Student: The target is a bacterial DUF5615 domain-containing protein, and the binder is an antibody Fv.

Target sequence: MIKFLLDQNLSPKTVAFLRSLGWEAKDLRELGKSGADDHEIYELAKAGNWIFVTYDLDFSRRFMADKKLEGLILLRVHPQTVEILHPVLQDFLQKVKPEDLRGSIATLELHRYRLRKVRG

Starting design: VH: QVQLVQSGAEVKKPGSSVKVSCKASGGTLNIHRVHWVRQAPGQGLEWMGIIYPNTGNAYYNQRFKGRVTITADESTSTAYMELSSLRSEDTAVYYCAREQDFFDSDGYLGVWGQGTLVTVSS VL: DIVMTQTPLSLSVTPGQPASISCRSSQSLETIFGDSLLHWYLQKPGQSPQLLIYEASNRFSGVPDRFSGSGSGTDFTLKISRVEAEDVGVYYCMQFLEVPLTFGQGTKLEIK

Folding the sequences together gives this model.
């Protein structure tokens, strides 16, 4: 059962959008974790088996090294507006097999998606 | 095996518009991103833009400054590129191309149309 | 925009001899995974471009093993170990790291 945890630098409209597509999703702000440091956020995402959704490259590098998260979606869409991001998310989630997100990092750009297993 | 078949050559006057079609056969367009690339005579390749046929969203190379419109019709498995306010320097072969696989994690353009020559002359 | 620079722009090769084409990008094409999003295409006379090498070094399906790619970061090379008559055309490198996607100027290969 796939569930998404959204980083605080994403718009609140994005968690609502994912829910409107039928996905279980929460925003860090909804958990009262605004202003938490990266270590605290990582431990929260790990403990809850969340697929973490973020623009933060350093978080992605930590997942590749530690390999303890359920999964991660790294957003590399520019500009970082919901008008650009939401169609990309919708298209990606329509095409990906949910089980392939487990143990994986996905990168989402305007022109391509990349999916790589990091837990083997 | 997917093939992309484009509409035929066109001769246009400056200031007019052209709409080139790109039809998929042996597969579908609705799960693959479609790109448009042009090549002026004796010149290299220039990327024009991309469409997601399943959502209808398109993104463009800014050098065309809103003159290009890319659309798709899922019911006919056809993508379209329209270039408006044509100039003589828009004379080129226009290609459509798509990603090789349903979910292209390798990020390459493996399937190309045959090209459509558009000539702009007064 | 990422600028792609190919050298040489023209190459004349005796059949059976090797050929080498260089491509340099204005910034690194390396992803967070350590691979490089650099592709090589051949456009034979009167034809559409066809993919030869993807991600710097991987041969596309059906491409003869006399074609090989190498390099990373900003410097890439396409090699043909023994040039054959059907190899004539224009070779392009292309970066797929970011939009707008950009191509090198092309290298025209001829048989002498």
């Amino acid at each position: 059962m796939i569930k998404f945890l959204l980083d605080q630098n994403l718009s609140p409209k994005t968690v609502a959008f994912l829910r409107s597509l039928g996905w279980e999703a929460k925003d860090l702000r909804e958990l009262g974790k605004s202003g938490a440091d990266d270590h605290e956020i990582y431990e929260l995402a790990k403990a809850g088996n969340w697929i973490f959704v973020t623009y933060d490259l350093d978080f992605s590098r930590r997942f590749m090294a530690d390999k303890k998260l359920e999964g991660l979606i790294l957003l590399r869409v520019h500009p970082q507006t919901v008008e650009i991001l939401h169609p990309v998310l919708q298209d990606f989630l329509q095409k990906v097999k949910p089980e392939d997100l487990r143990g994986s990092i996905a990168t989402l750009e305007l022109h391509r998606y990349r999916l790589r297993k990091v837990r083997g | 095996q997917v093939q992309l078949v484009q509409s035929g050559a066109e001769v246009k006057k400056p200031g007019s518009s052209v709409k080139v079609s790109c039809k998929a056969s042996g597969g579908t367009l609705n799960i693959h991103r479609v790109h448009w690339v042009r090549q002026a005579p004796g010149q290299g390749l220039e990327w024009m833009g991309i469409i997601y046929p399943n959502t209808g969203n398109a993104y463009y190379n800014q050098r065309f400054k809103g003159r290009v419109t890319i659309t798709a019709d899922e019911s006919t498995s056809t993508a379209y590129m329209e270039l408006s306010s044509l100039r003589s320097e828009d004379t080129a072969v226009y290609y459509c191309a798509r990603e090789q696989d349903f979910f292209d994690s390798d990020g390459y353009l493996g399937v190309w149309g045959q090209g459509t020559l558009v000539t702009v002359s007064s | 925009d990422i600028v792609m620079t190919q050298t040489p722009l023209s190459l004349s090769v005796t059949p059976g001899q090797p050929a080498s084409i260089s491509c340099r990008s204005s910034q690194s094409l390396e992803t967070i995974f350590g691979d490089s999003l650099l592709h090589w295409y051949l456009q034979k006379p009167g034809q559409s471009p066809q993919l030869l090498i993807y991600e710097a070094s991987n041969r596309f399906s059906g491409v003869p093993d006399r074609f090989s790619g190498s390099g990373s970061g900003t410097d890439f090379t396409l090699k043909i170990s023994r040039v054959e008559a059907e190899d004539v055309g224009v070779y392009y490198c292309m970066q797929f790291l970011e939009v707008p996607l950009t191509f090198g100027q092309g290298t025209k290969l001829e048989i002498k």

How does this design sit?

Tutor: All structures here are computed models of the complex, so every binding outcome is a prediction. Numbering runs sequentially along each chain. HC and LC mark the binder's heavy and light chains; unmarked residues are the target's.

HC Ile50, LC Phe96, LC Val99 and LC Leu101 surround His111 in a target loop. On the following strand, LC Asp35 and LC Glu55 form salt bridges with Arg114, while LC Phe33 lies against Met64, Ile105 and their neighbours. The heavy-chain loops reach the helix bearing Asp91 and Lys95.

Student: What happens with LC p.Ile32Thr/p.Glu98Asn?

Tutor: This mutant ranks far worse than the start, which remains our template, the best design so far. LC Ile32 rests on Leu57, whereas LC Glu98 only grazes His111. A smaller, polar threonine may give up useful hydrophobic contact, but the mutant has no reliable placement to confirm that.

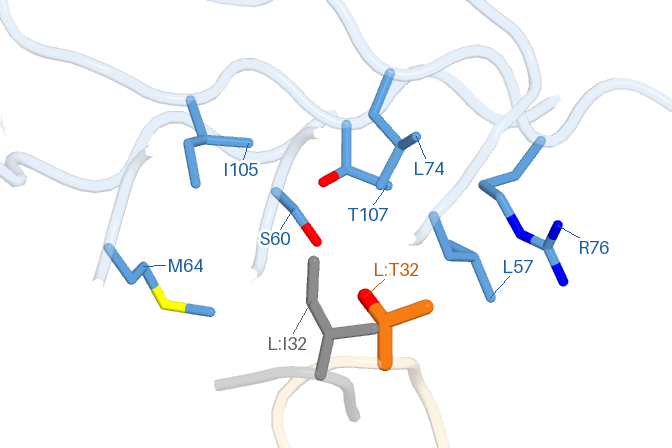
LC p.Ile32Thr, with the old side chain gray, the new one orange, and target residues including Leu57 and Met64 blue. Throughout, dashed lines are the polar contacts of just the one model drawn; only those that persist from model to model count as bonds in the text.

Student: And HC p.Ser105Phe with LC p.Leu101His?

Tutor: Computed binding goes down sharply, and the binder's position becomes uncertain. In the template, HC Ser105 brushes the strand from Tyr113 to Leu115, and LC Leu101 contacts His111. Phenylalanine could crowd the strand, or histidine could spoil the nonpolar surroundings of His111.

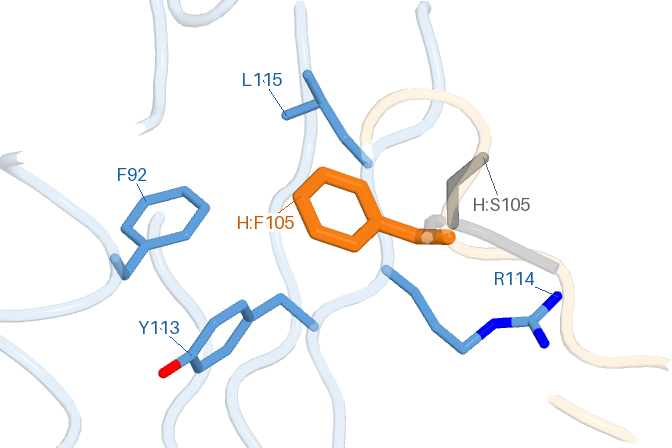
HC p.Ser105Phe beside target Phe92, Tyr113, Arg114 and Leu115.

Student: How about HC p.Asp106Pro with LC p.Thr31Asp?

Tutor: The pair is predicted to boost binding, and this becomes the template. LC Thr31 hardly reaches Arg112 and Arg114, but the negatively charged aspartate forms salt bridges with both. Elsewhere, HC Phe103 gains contact with Lys95. HC position 106 has no stable target contact either way, so charge pairing is the likelier explanation, though proline might help shape its loop.

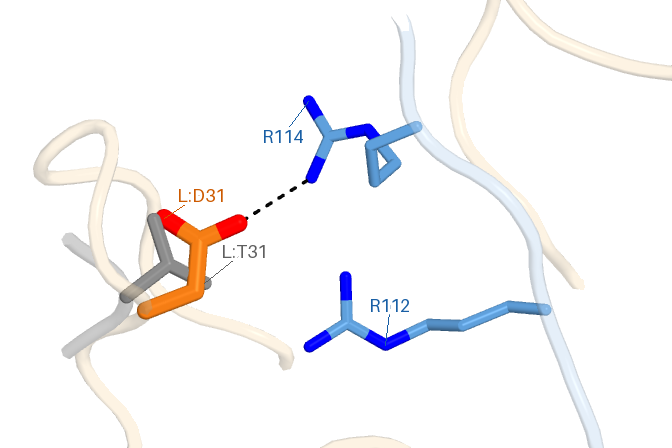
LC p.Thr31Asp with target Arg112 and Arg114.

Student: What does HC p.Arg33Ile with LC p.Leu97Lys do?

Tutor: The modelled interaction gets weaker. In this template HC Arg33 forms a salt bridge with Asp91 and lies along His111, Arg112 and Tyr113; the shorter, neutral isoleucine keeps only His111. LC Lys97 also lacks leucine's backbone hydrogen bond to His111. These losses apparently outweigh any relief from removing a positive charge near Lys95.

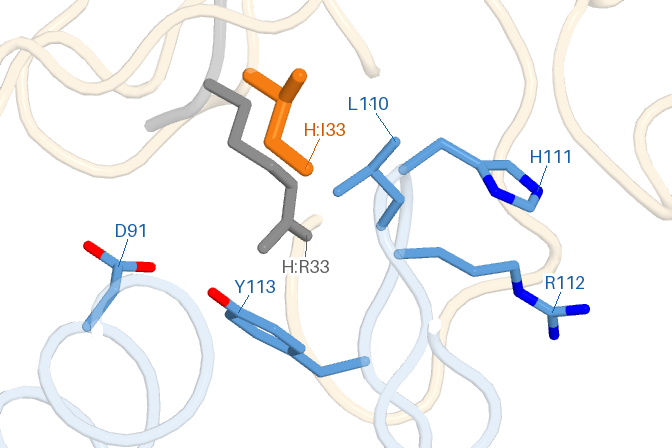
HC p.Arg33Ile near target Asp91, His111 and Tyr113.

Student: And HC p.Phe103Tyr with LC p.Asp31Trp?

Tutor: The modelled interface improves, and both substitutions carry forward. HC Tyr103 keeps Lys95 and Val96, trades Phe92 and Tyr113 for Leu115, and hydrogen-bonds to Asp100, plausibly through its added hydroxyl. LC Trp31 replaces two salt bridges with packing against Thr107, Arg112 and Arg114, plus a hydrogen bond to Glu109.

Nearby, HC Asp104 now pairs with Arg114 and hydrogen-bonds to the Leu115 backbone, while HC Ser105 bonds backbone to backbone with Tyr113. This third heavy-chain loop seems better seated along the strand, though neither substitution can be credited alone.

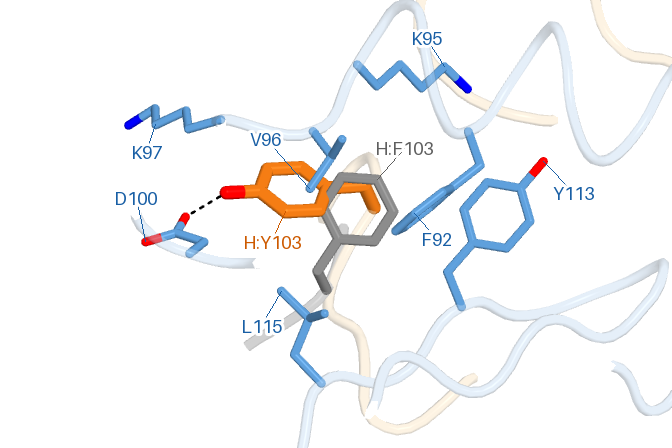
HC p.Phe103Tyr among target Phe92, Lys95, Val96, Asp100 and Leu115.

Student: What about HC p.Tyr52Trp with LC p.Val99Asn?

Tutor: It ranks far below the new template, with no dependable pose. HC Tyr52 sits against Asp91 and hydrogen-bonds to the Leu110 backbone, an arrangement the larger tryptophan may not fit. Asparagine, meanwhile, puts a polar amide where LC Val99 offers His111 a nonpolar surface.

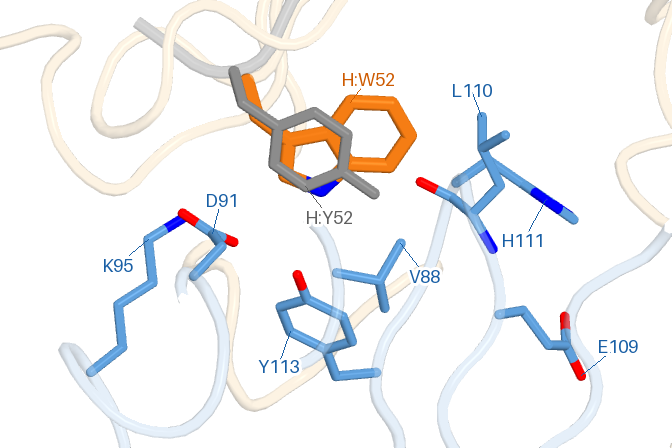
HC p.Tyr52Trp, laid onto the template's pose, near target Asp91 and Leu110.

Student: How does HC p.Phe102Leu/p.Asp104Gly fare?

Tutor: It is predicted to diminish binding greatly. Leucine removes the HC Phe102 ring that lies against Lys95. Glycine removes the HC Asp104 side chain from beside Arg114 and Leu115, and may loosen the loop. Either could matter, but the mutant's own contacts are too uncertain to read.

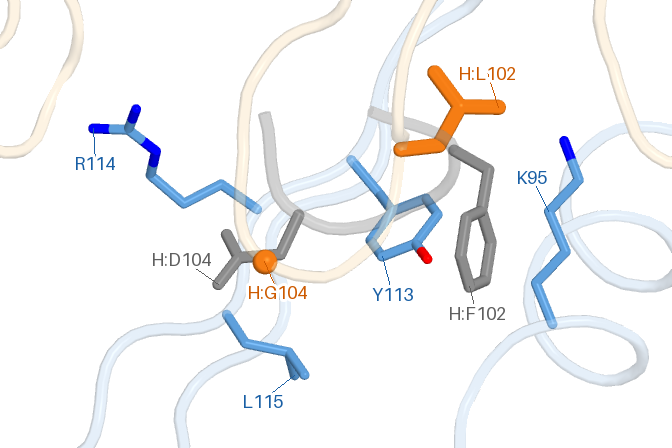
HC p.Phe102Leu/p.Asp104Gly with target Lys95, Arg114 and Leu115.

Student: And HC p.Arg33Trp/p.Glu99Thr?

Tutor: The modelled interface deteriorates severely, leaving no convincing placement. Tryptophan cannot reproduce the salt bridge from HC Arg33 to Asp91, and may be too broad for its place beside Tyr113. HC Glu99 only skims His111, so its contacts say little about its share.

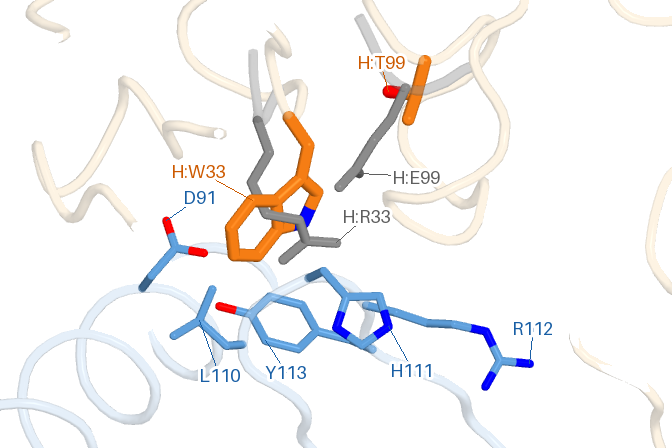
HC p.Arg33Trp/p.Glu99Thr, overlaid on the template's pose, near target Asp91, His111 and Tyr113.

Student: What comes of HC p.Tyr52His/p.Asn54Ser?

Tutor: Computed binding goes down. HC His52 preserves tyrosine's contacts with Asp91 and Leu110, but the shorter HC Ser54 hydrogen-bonds only to Asp91, where asparagine also reaches Gln94. Farther away, HC Asp104 loses Arg114 and Leu115, so part of the cost may be indirect.

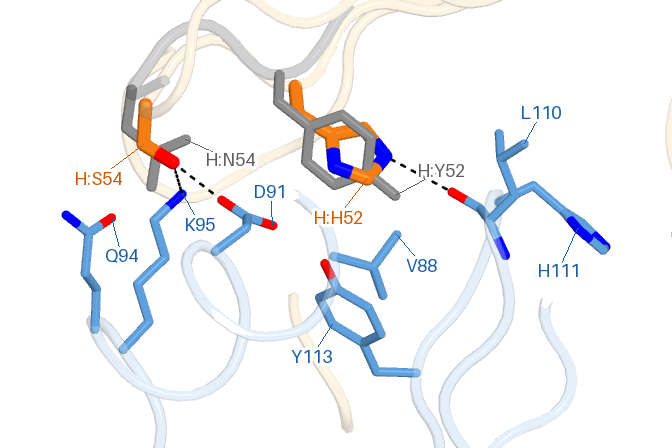
HC p.Tyr52His/p.Asn54Ser beside target Asp91, Gln94 and Leu110.

Student: How about HC p.Gly107Met with LC p.Leu37Tyr?

Tutor: That mutant ranks much worse and cannot be placed reliably. Both positions border Arg112, which HC Gly107 touches lightly and LC Leu37 packs against. Enlarging both may leave that arginine too little room.

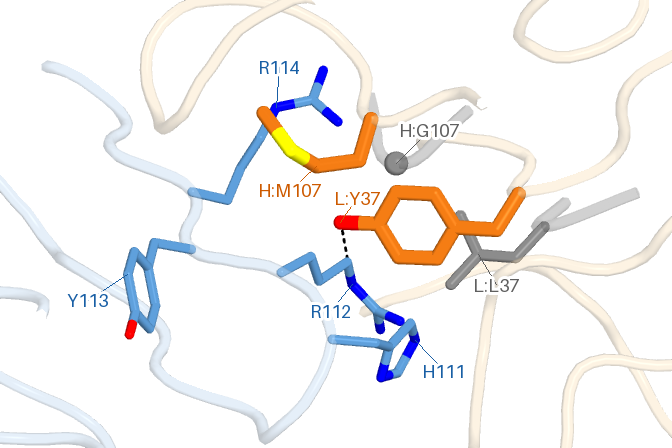
HC p.Gly107Met and LC p.Leu37Tyr around target Arg112 and Arg114.

Student: And LC p.Trp31Asp/p.Phe96Thr?

Tutor: The modelled interaction gets stronger, making this the template. LC Asp31 exchanges tryptophan's packing and hydrogen bond for a salt bridge with Arg114. LC Thr96 gives up the ring's packing but keeps the backbone hydrogen bond to His111 and adds one to Arg112. HC Tyr103 also gains a bond to the Lys97 backbone, although HC Asn54 loses Gln94.

Swaps in both directions at LC position 31 thus accompany gains. Both residues may suit that spot, with the partner substitutions deciding the ranking.

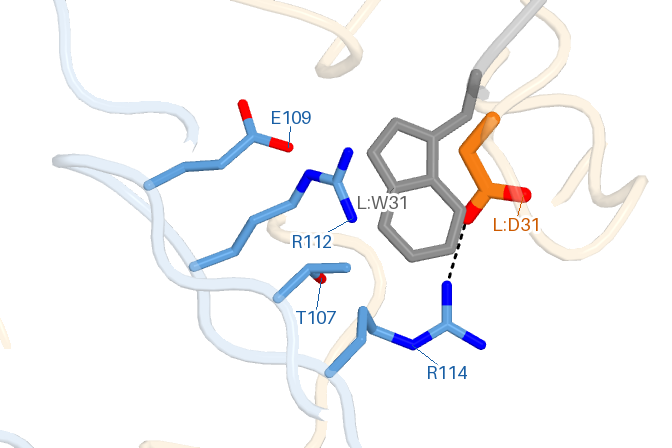
LC p.Trp31Asp with target Thr107, Glu109, Arg112 and Arg114.

Student: What does HC p.Arg33Ile/p.Ile50Met give?

Tutor: Computed binding drops steeply. HC Arg33 rests on Tyr113 here, whereas isoleucine merely grazes Lys95 and His111. HC Met50 keeps His111 and adds Leu110, but HC Tyr59 loses Ile84, and HC Tyr103 loses Lys95 and Lys97. This template has no salt bridge to Asp91, so arginine's long reach may be what counts.

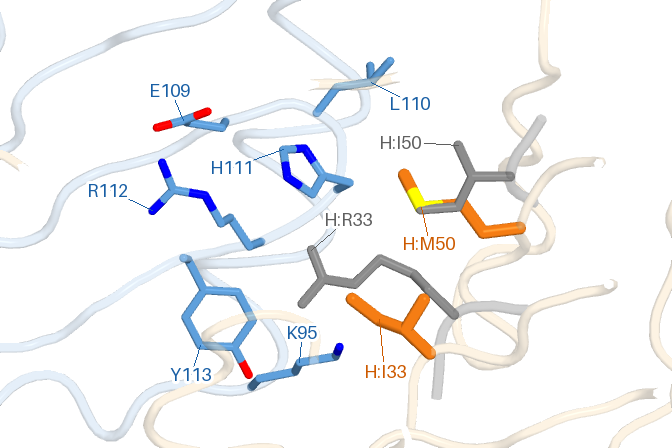
HC p.Arg33Ile/p.Ile50Met near target Leu110, His111 and Tyr113.

Student: What about LC p.Phe33Asp/p.Leu37Tyr?

Tutor: The modelled interface deteriorates. LC Phe33 covers Met64, Ile105, Thr107, Arg114 and Arg116, while aspartate scarcely meets the two arginines. Despite their charge, this patch seems to prefer a broad hydrophobic group. LC Tyr37 hydrogen-bonds to Arg112 and Arg114, so tyrosine can fit in this setting, but LC Asp31 switches from Arg114 to Arg76 and approaches the similarly charged Glu109.

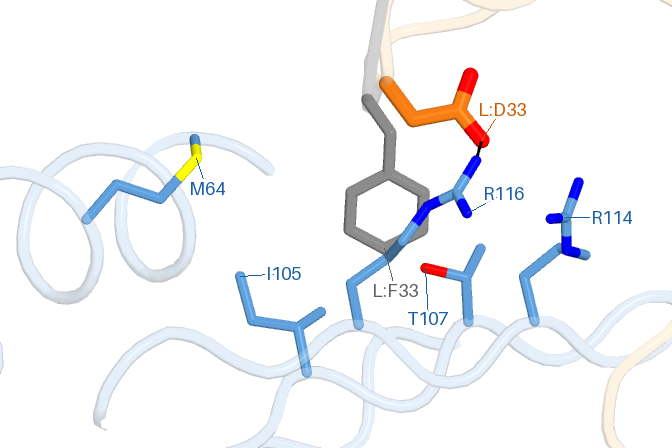
LC p.Phe33Asp with target Met64, Ile105, Arg114 and Arg116.

Student: And HC p.Tyr103Phe/p.Ser105Asp?

Tutor: The modelled interaction gets much weaker. HC Phe103 returns to Phe92 and Tyr113, without tyrosine's hydrogen bonds to Lys97 and Asp100. HC Asp105 loses serine's backbone bond with Tyr113, and HC Asp104 lets go of Leu115, though it gains Arg116. The loop's hydrogen-bond network looks important, but the two substitutions' effects cannot be separated.

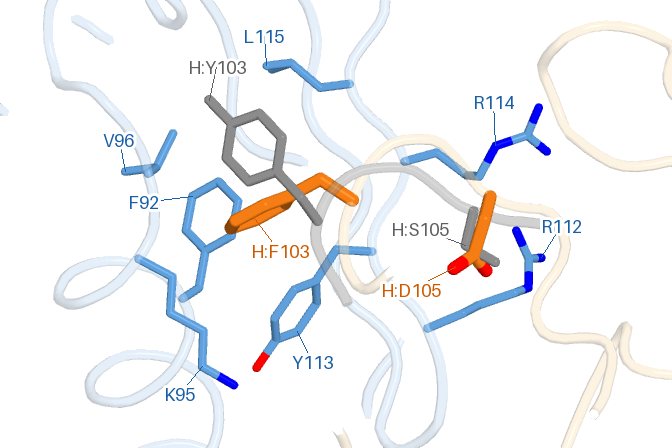
HC p.Tyr103Phe/p.Ser105Asp among target Phe92, Lys95, Tyr113 and Leu115.

Student: How does HC p.Arg33Glu with LC p.Val99Leu compare?

Tutor: It ranks far worse. An acid might seem a good neighbour for Lys95, yet HC Glu33 makes no salt bridge, loses Tyr113 and only brushes His111. LC Leu99 adds Leu110 to its His111 contact, while HC Tyr59 loses Ile84 and HC Tyr103 loses Lys97. Every mutant replacing HC Arg33 falls behind, which suggests arginine matters, although each carries a second substitution.

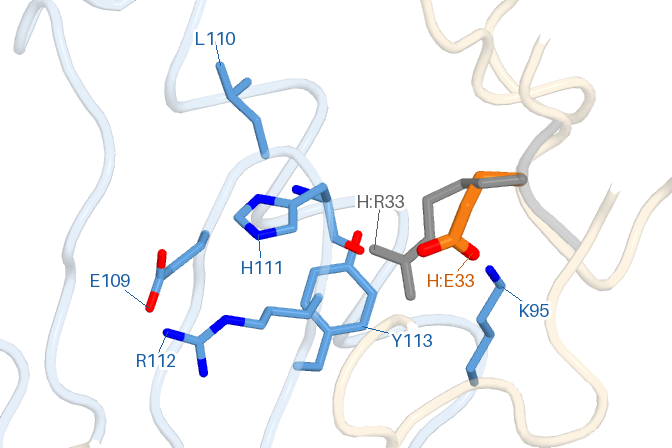
HC p.Arg33Glu near target Lys95, His111 and Tyr113.

Student: And LC p.Phe33Arg/p.Leu101Phe?

Tutor: This is predicted to diminish binding severely, and no trustworthy pose emerges. Arginine would replace the LC Phe33 ring with a positive charge beside Arg114 and Arg116, inviting repulsion. Phenylalanine may also be too bulky where LC Leu101 meets His111.

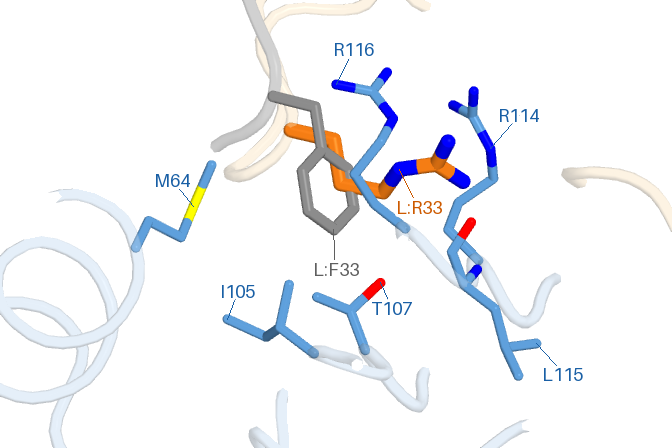
LC p.Phe33Arg, laid onto the template's pose, beside target Met64, Arg114 and Arg116.

Student: Which design is best overall?

Tutor: The current template, which ranks far better than the start. It carries HC p.Phe103Tyr/p.Asp106Pro and LC p.Thr31Asp/p.Phe96Thr, and its interface is predicted with confidence.

Final design: VH: QVQLVQSGAEVKKPGSSVKVSCKASGGTLNIHRVHWVRQAPGQGLEWMGIIYPNTGNAYYNQRFKGRVTITADESTSTAYMELSSLRSEDTAVYYCAREQDFYDSPGYLGVWGQGTLVTVSS VL: DIVMTQTPLSLSVTPGQPASISCRSSQSLEDIFGDSLLHWYLQKPGQSPQLLIYEASNRFSGVPDRFSGSGSGTDFTLKISRVEAEDVGVYYCMQTLEVPLTFGQGTKLEIK

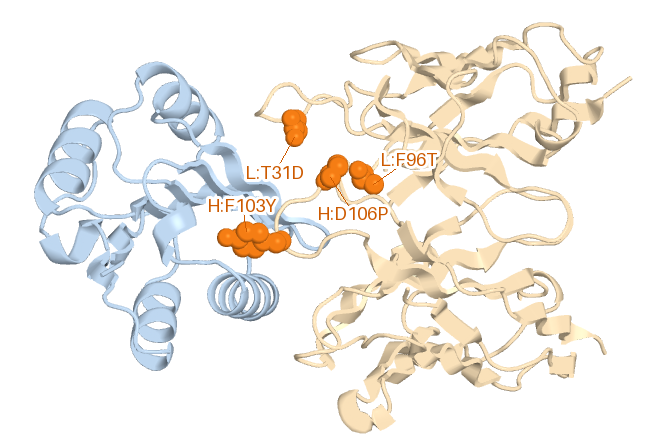
The whole final complex, with the target pale blue, the binder pale orange, and side chains that differ from the start as orange spheres.

Student: So what does this target want from a binder?

Tutor: With the caution that substitutions come in pairs, the predictions favor acids around Arg114, at HC Asp104, LC Asp31, LC Asp35 and LC Glu55, though tryptophan also serves at LC position 31. They favor hydrogen bonds along the target's strand from small residues, HC Ser105 and LC Thr96, and from HC Tyr103 to Lys97 and Asp100.

They also favor aromatic rings at LC Phe33 and HC Phe102, aliphatic side chains around His111 at HC Ile50, LC Val99 and LC Leu101, and the long HC Arg33 against Tyr113, with HC Tyr52 and HC Asn54 beside Asp91. They argue against charge at LC position 33, polar replacements at LC positions 32, 99 and 101, and extra bulk at HC positions 105 and 107, next to the strand.